A binder for this site on the TlpA family protein disulfide reductase from Brumimicrobium had to solve a mixed chemical problem. The surface combined an exposed tryptophan, nonpolar side chains and open backbone groups with a border of lysines and arginines, so a partner had to cover a greasy patch while accommodating both hydrogen-bonding groups and positive charge.

Target sequence: MKNIVLLLVGFLPFLMFAQPKNGMRAIGFTLLNPEGEMVALDDYKGKVVLLDFWASWCGPCRKENPNIVEAYGKYKDSKFANGKGFVVLSVSLDRAEQPWKDAIVKDKLKWDGHVWDKSKEVTQKYNVRSIPHSFLIDGNGIIVAQGNALRGIGLHVEIEKMIK

Starting minibinder, 66 residues: QSQRQLLLQEYRNRMHIPIPEGDNGEEEEQFERLYQLSEEIEQQQGHDDGQEAVEEFAQLLLQLQQ

Backbone model:
Amino acid sequence: MKNIVLLLVGFLPFLMFAQPKNGMRAIGFTLLNPEGEMVALDDYKGKVVLLDFWASWCGPCRKENPNIVEAYGKYKDSKFANGKGFVVLSVSLDRAEQPWKDAIVKDKLKWDGHVWDKSKEVTQKYNVRSIPHSFLIDGNGIIVAQGNALRGIGLHVEIEKMIK
Amino acid sequence: QSQRQLLLQEYRNRMHIPIPEGDNGEEEEQFERLYQLSEEIEQQQGHDDGQEAVEEFAQLLLQLQQ
């Protein structure tokens, strides 16, 4: 009896969230934007979404931001096989609000999709263990690319594959 | 000069930052310092007086990888 109970307890604490794989449906969530308004991933159904996990203190994230700005400007009004329009949903892991807001301005992240994962609950559900890490999601909510495939020119290459 | 560019390239293109597990923000401050140094080095490209920033950047990068 005690040995069976210990084994069950020992296995339960090690259940970890699996990172969503390409071909799987993106995990839904709702977080607050800088104005304190609720923003849900499902609000972007029908659009191609770049779901980007970052923080103001993350140098490599900041170095990637100009590339994301360029992609947003280039593709925001594009038509895709599985969607119309391209949006960015930036999920911040910052501990404090002001550095997050300051970095949005400084890096010229001029899109509406900014949310704060203060508790890191969404980050944990996506099993993101290091940043930058991003997911490219089609208009049906399916992940088509992620991680290093979306760094630098790879971001543009993956978006171009989706254009109708 | 070429060493400086290689360090910045590695930082930019290959570095992923493990999400800090501590609750006091100390690691985040060190990563912010690393970012500030990388910007300083890029702005001083071609100048000899950027050597101190390169040395501090290299030391901090090695420290954070341990």

All structures and outcomes described here came from computation, and no affinity was measured.

In the starting model, a loop between the binder's first two helices lay along the target. Binder I17 rested on target W57, C58 and P60, and binder I19 sat among target L93, K120, V128, R129 and I131. Their backbones hydrogen-bonded to those of target I131 and R129, respectively. Binder P20, E28, F31 and E32 surrounded target W57, while binder E39 and E42 formed salt bridges with target K63. A script chose the changes, and each design was made from and compared with the current lead, initially this starting sequence.

## Design 1: R12K and E28D

R12K with E28D ranked far worse than the start. Binder R12, in helix 1, had made no steady target contact, whereas E28, in helix 2, had lain against target W57 and R95. Both changes preserved charge, yet no reliable complex was predicted. Shortening the contacting residue seemed the likelier cause, although this pair could not establish that.

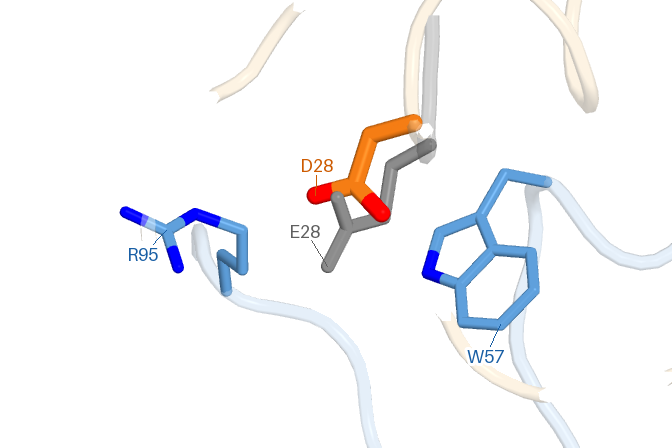
E28D laid onto the lead's pose beside target W57 and R95, with the old side chain gray, the new one orange and target residues blue. These views use one predicted model apiece and draw its polar contacts as dashes; some don't hold up in repeat predictions, and the text doesn't count them.

## Design 2: I19V

I19V was predicted to be severely damaging. Isoleucine at this binder loop position had nestled against target L93, V128 and their neighbors, and the valine variant could not be placed with confidence. Valine is only one carbon smaller, which suggested that the site needed to be well filled.

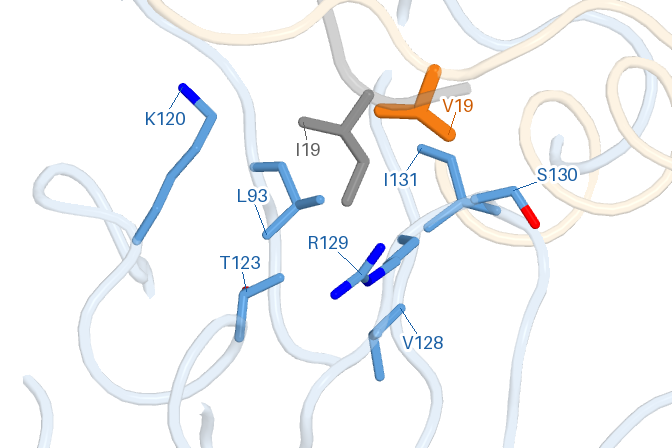
I19V overlaid on the lead's pose among target L93, K120, V128, R129 and I131.

## Design 3: Y11F and Y35F

Y11F together with Y35F was strongly disfavored by the calculation. Binder Y11, in helix 1, had leaned on target K63, and binder Y35, in helix 2, on target G59 and R62. Removing both hydroxyls kept the aromatic rings but left no dependable binding mode. The old contacts did not explain the loss, and neither change could be singled out.

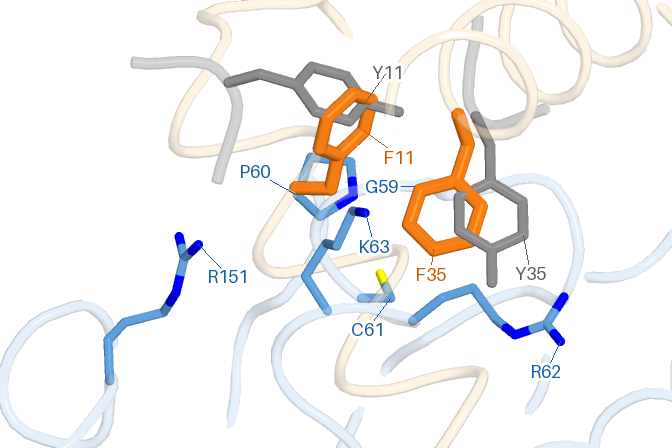
Y11F and Y35F laid onto the lead's pose near target G59, P60, R62 and K63.

## Design 4: F31Y

With F31Y, predicted binding was essentially unchanged. The ring on binder helix 2 lay against target W57 before and after, and binder H16 picked up a contact with target I131. Either aromatic residue appeared able to cover the tryptophan, with no evident benefit from the hydroxyl. The change was not carried forward.

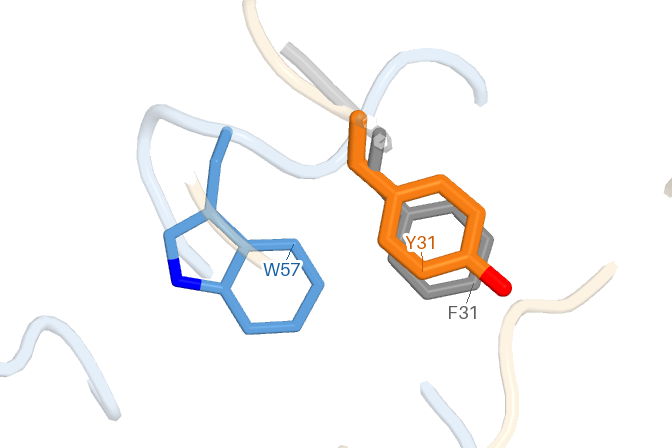
F31Y beside target W57.

## Design 5: I19V and E28D

Combining I19V and E28D greatly reduced predicted binding. These changes trimmed the binder side chains that had reached target L93 and V128 on one side and target W57 and R95 on the other, and no credible pose emerged. I19V had been enough to do this alone, so the design revealed little about E28D.

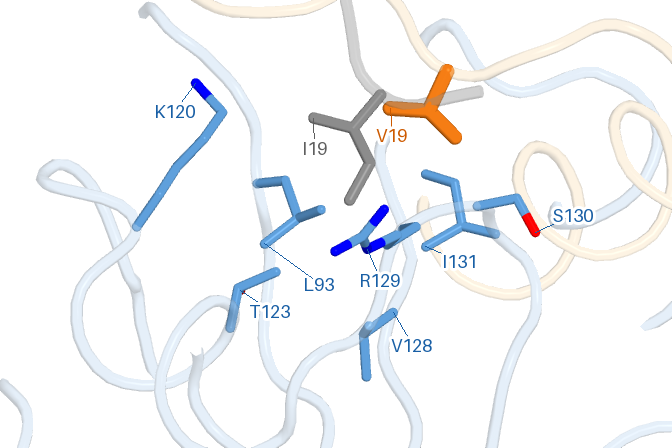
I19V from this pair, overlaid on the lead's pose near target L93, V128 and R129.

## Design 6: P20E

The P20E variant was predicted to bind more weakly. The binder's loop proline had touched target W57, while glutamate found no steady partner. Binder E28 gained a hydrogen bond to that tryptophan, but binder E32 lost contact with it, and the backbone hydrogen bond between binder D23 and target R95 disappeared. Proline probably supplied both a nonpolar surface and a useful restraint on the loop.

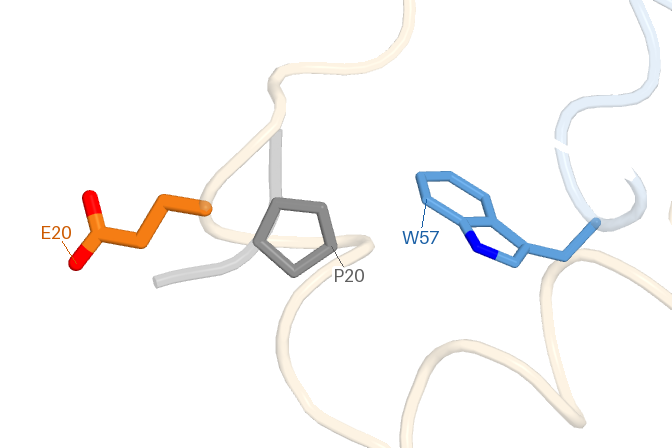
P20E next to target W57.

## Design 7: Y11D and E42Y

Y11D plus E42Y ranked far below the current lead. Both binder positions had engaged target K63, Y11 through packing and E42 through a salt bridge. Exchanging the places of ring and acid left the complex too uncertain to interpret. Either lost interaction, or both, could have been responsible.

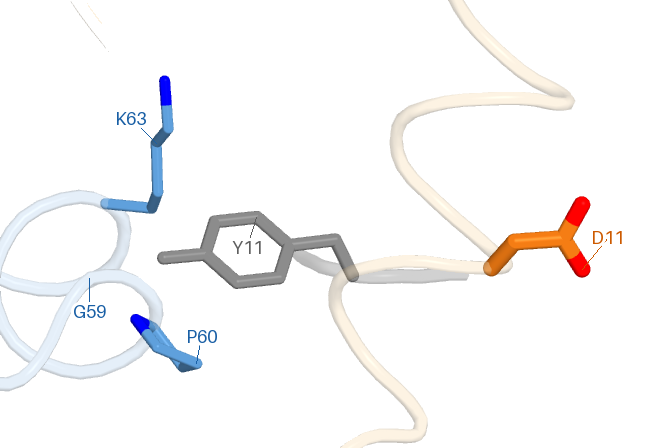
Y11D laid onto the lead's pose by target G59, P60 and K63.

## Design 8: S38Q

S38Q was disfavored by the calculation. Serine in binder helix 2 had only grazed target K63, and the longer glutamine packed against it. The added contact did not account for the poorer ranking, though a larger residue may have crowded a lysine that already had binder partners.

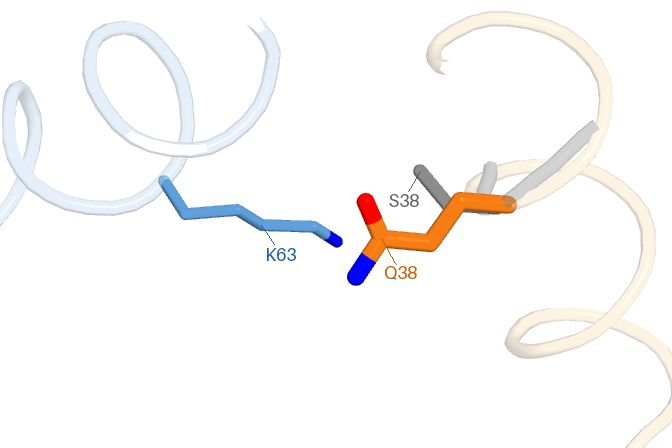
S38Q alongside target K63.

## Design 9: I17V and P20T

I17V with P20T was predicted to be highly damaging. Binder I17 had covered target W57, C58 and P60, with binder P20 also on the tryptophan, and the variant had no trustworthy placement. Less nonpolar bulk at position 17 and a looser backbone at position 20 were both plausible causes, and the pair did not separate them.

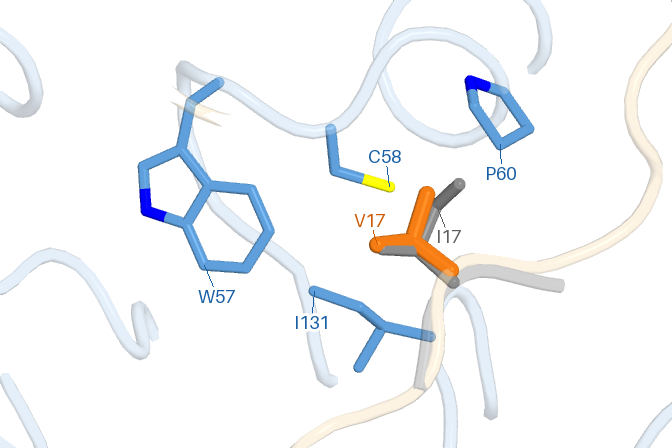
I17V with target W57, C58, P60 and I131.

## Design 10: E28A

E28A sharply reduced predicted binding. The binder's glutamate had stretched along target W57 and R95, and with alanine there was no convincing complex. Glutamate can lay its methylene groups on a ring while holding a negative charge near an arginine, and losing either property could have mattered.

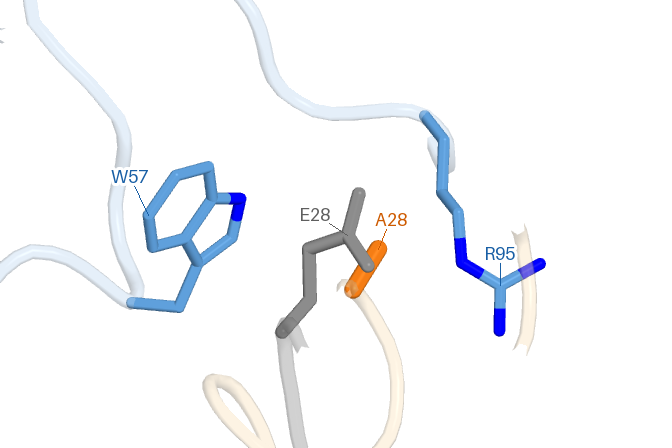
E28A facing target W57 and R95.

## Design 11: I19E

I19E ranked far worse than the current lead. It put a carboxylate where the binder's isoleucine had met target L93, V128 and I131, and the prediction no longer settled on a pose. Although target K120 and R129 also lined this site, their charge apparently could not compensate for the loss of a close hydrophobic fit.

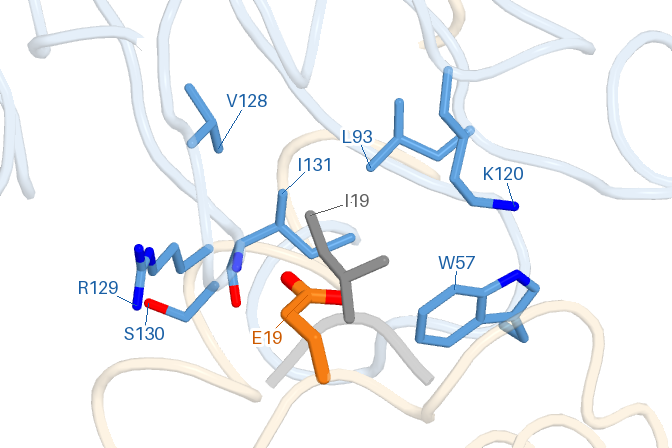
I19E overlaid on the lead's pose amid target L93, K120, V128, R129 and I131.

## Design 12: E28D

On its own, E28D was strongly disfavored. The binder's packing against target W57 and R95 gave way to an uncertain complex, as it had with alanine. Aspartate kept the charge, so glutamate's reach appeared to be important. This change was also sufficient to explain design 1, leaving the effect of R12K unknown.

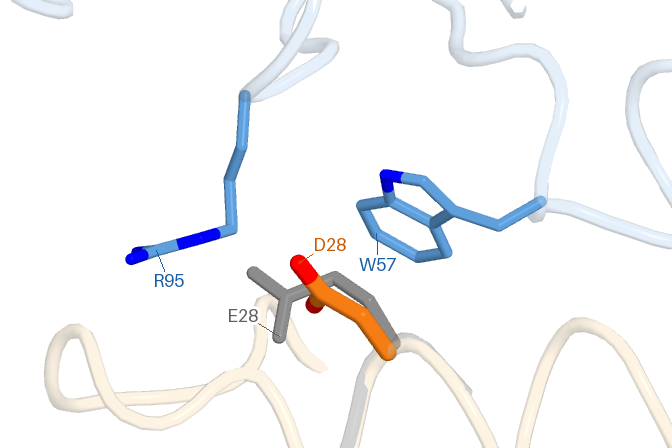
E28D alone, laid onto the lead's pose next to target W57 and R95.

## Design 13: M15Y and N24S

The design carrying M15Y and N24S was predicted to bind much more weakly. In the binder loop, M15 had only brushed target P60, P132 and R151, and N24 had scarcely reached target R95. Such light contacts did not explain why a reliable pose was lost. Tyrosine's bulk or an altered loop shape might have contributed.

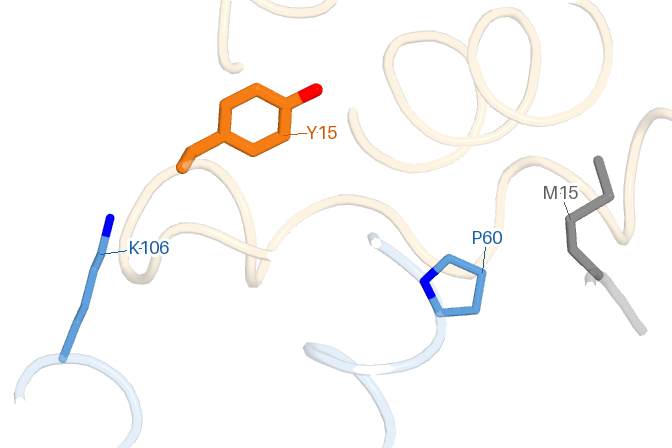
M15Y overlaid on the lead's pose, with target P60 and K106.

## Design 14: R12D

R12D was predicted to be tolerated, ranking about level with the current lead. Where the binder's arginine had lacked a steady partner, aspartate formed a salt bridge with target K63. Binder E39 lost its own bridge to that lysine, so one ion pair seemed simply to replace another. The starting sequence remained the lead.

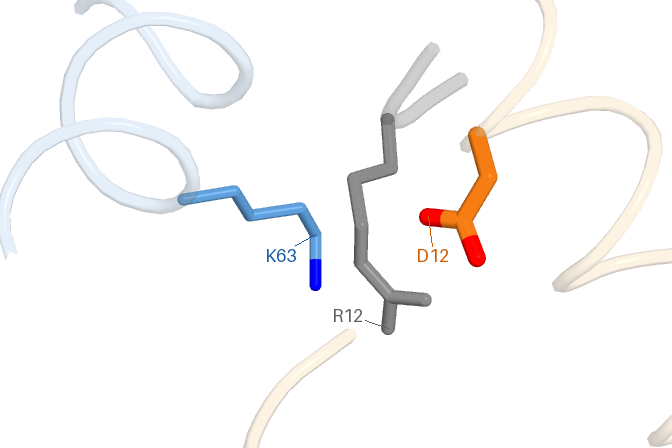
R12D near target K63.

## Design 15: H16G and N24D

H16G with N24D ranked far worse. Binder H16 had hydrogen-bonded to target N148, while binder N24 lay at the fringe of target R95. The variant gave no dependable model of the complex. Glycine removed a side chain and may have loosened the loop just before I17, but a contribution from N24D could not be excluded.

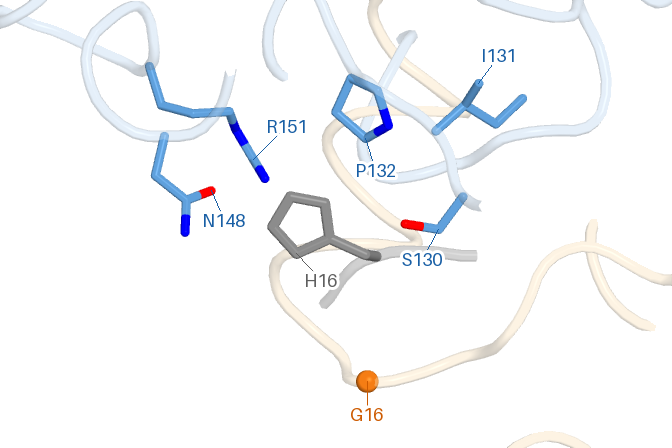
H16G laid onto the lead's pose near target S130, I131, P132 and N148.

## Design 16: I17L

I17L improved predicted binding and became the current lead. Like isoleucine, the binder's leucine covered target W57, C58 and P60 and kept the backbone hydrogen bond with target I131. Elsewhere, binder H16 gained packing against target I131, and binder E28 formed a salt bridge with target R95. Leucine has the same size but branches farther from the backbone, which may have let the loop settle more comfortably.

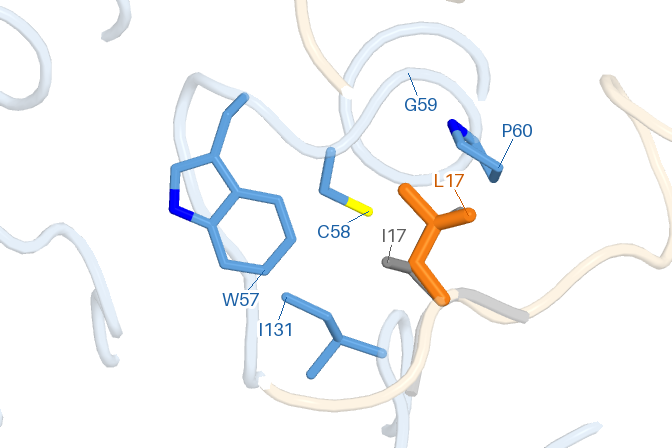
I17L against target W57, C58, P60 and I131.

## Design 17: H16T and Y35F

Adding H16T and Y35F to the I17L lead was predicted to be advantageous, and both were carried forward. In that lead, binder H16 had touched target I131 and P132 and hydrogen-bonded to target N148 and the P132 backbone. Threonine kept the packing, extended it to target S130 and hydrogen-bonded to that serine instead. Binder F35 lay on target G59, R62 and K63, just as the tyrosine had.

Binder R14 also gained a backbone hydrogen bond to target R151, while the salt bridge from binder E28 to target R95 was lost. The new contacts hinted that a small polar residue suited position 16, but neither change was tested alone. Y35F, previously paired with Y11F, was at least acceptable in this setting.

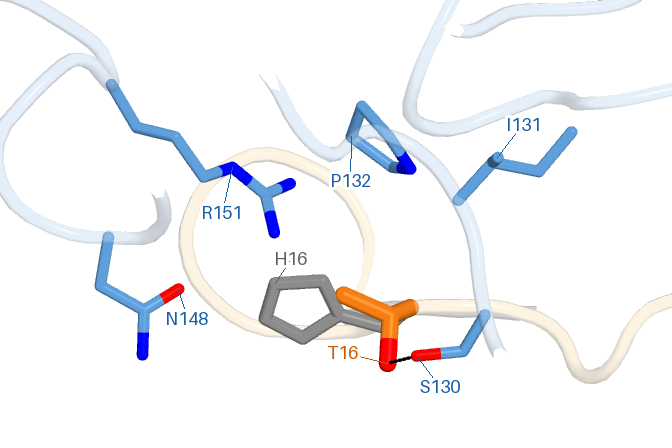
H16T among target S130, I131, P132, N148 and R151.

## Design 18: I19V

Made on the new lead, I19V ranked worse and was not kept. This time the complex was still modelled, with the backbone bond to target R129 intact, but valine lost target V128 and touched target S130 instead. Binder P20 gained a backbone hydrogen bond to target K120. Binder Y11 came away from target G59 and P60, and binder R12 no longer sat near the like charge of target K63. Valine again appeared too small for the site, although the penalty was milder than in design 2.

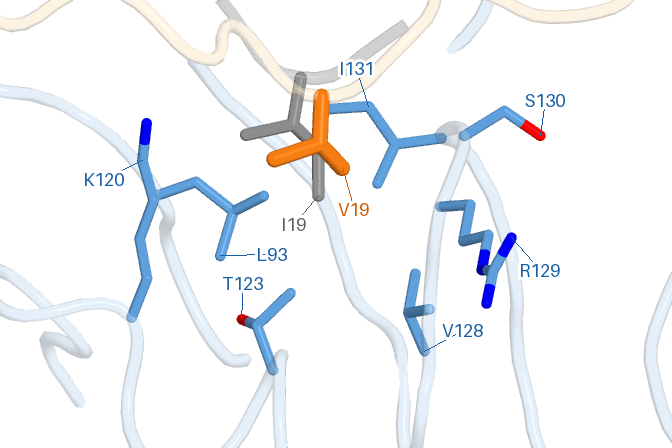
I19V in the later lead, with target L93, K120, V128, R129 and S130.

## Design 19: M15P and I19V

M15P combined with I19V was predicted to bind far more weakly than the current lead. Binder P15 retained the backbone hydrogen bond to target R151 but lost methionine's contact with target P60. Binder V19 kept the isoleucine's partners and added target T123 and S130, and binder E28 gained a salt bridge with target K120. Binder Y11 and R12 lost the same contacts as in design 18. The drop exceeded that for I19V alone, suggesting a further cost from proline, perhaps through lost packing or a constrained backbone.

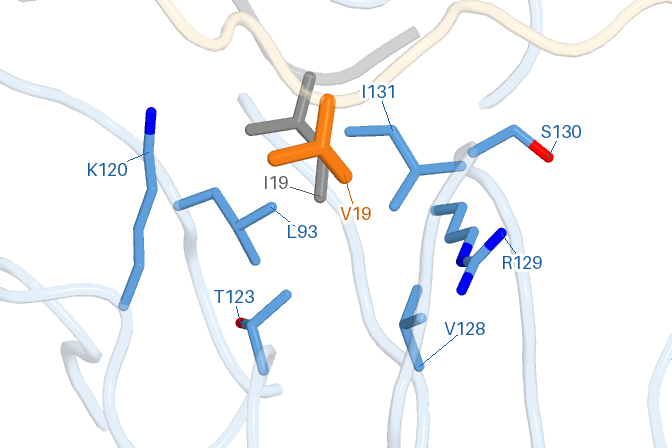
I19V from this pair, surrounded by target L93, K120, T123, V128, R129 and S130.

## The final design and what the predictions favored

The best design overall was design 17, which carried H16T, I17L and Y35F. It ranked far better than the start and had a confidently predicted interface.

Final sequence: QSQRQLLLQEYRNRMTLPIPEGDNGEEEEQFERLFQLSEEIEQQQGHDDGQEAVEEFAQLLLQLQQ

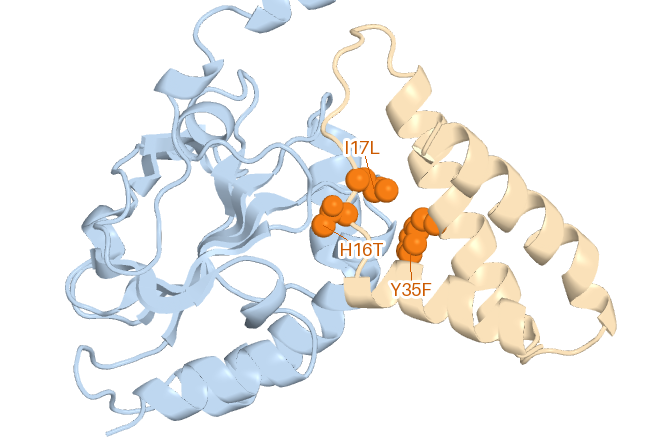
The whole final complex, with the target pale blue, the binder pale orange and side chains that differ from the start as orange spheres.

The predictions favored a binder loop that paired its backbone with target I131 and R129 and placed well-fitting aliphatic side chains alongside. Leucine was preferred to isoleucine at binder position 17, over target W57, C58 and P60, and isoleucine was the best residue tried at 19. Around target W57, the calculation favored proline at binder position 20 and a full-length glutamate at 28, and accepted phenylalanine or tyrosine at 31. Threonine at 16 and phenylalanine at 35 were favored as a pair. In the final model, the backbone of binder residues 12 to 15 held target R151, while binder Y11, S38, E39 and E42 gathered around target K63.

The changes to avoid, by these predictions, were shortening or charging binder position 19, shortening 28 even with its charge preserved, replacing P20 with glutamate and enlarging S38 to glutamine. Designs that altered Y11 or M15, or put glycine at 16, also ranked poorly, though always with a second change present. New contacts with target K63 from R12D or S38Q brought no predicted gain. Despite the site's positive border, the calculation appeared to favor side chains of suitable length and shape over additional negative charge.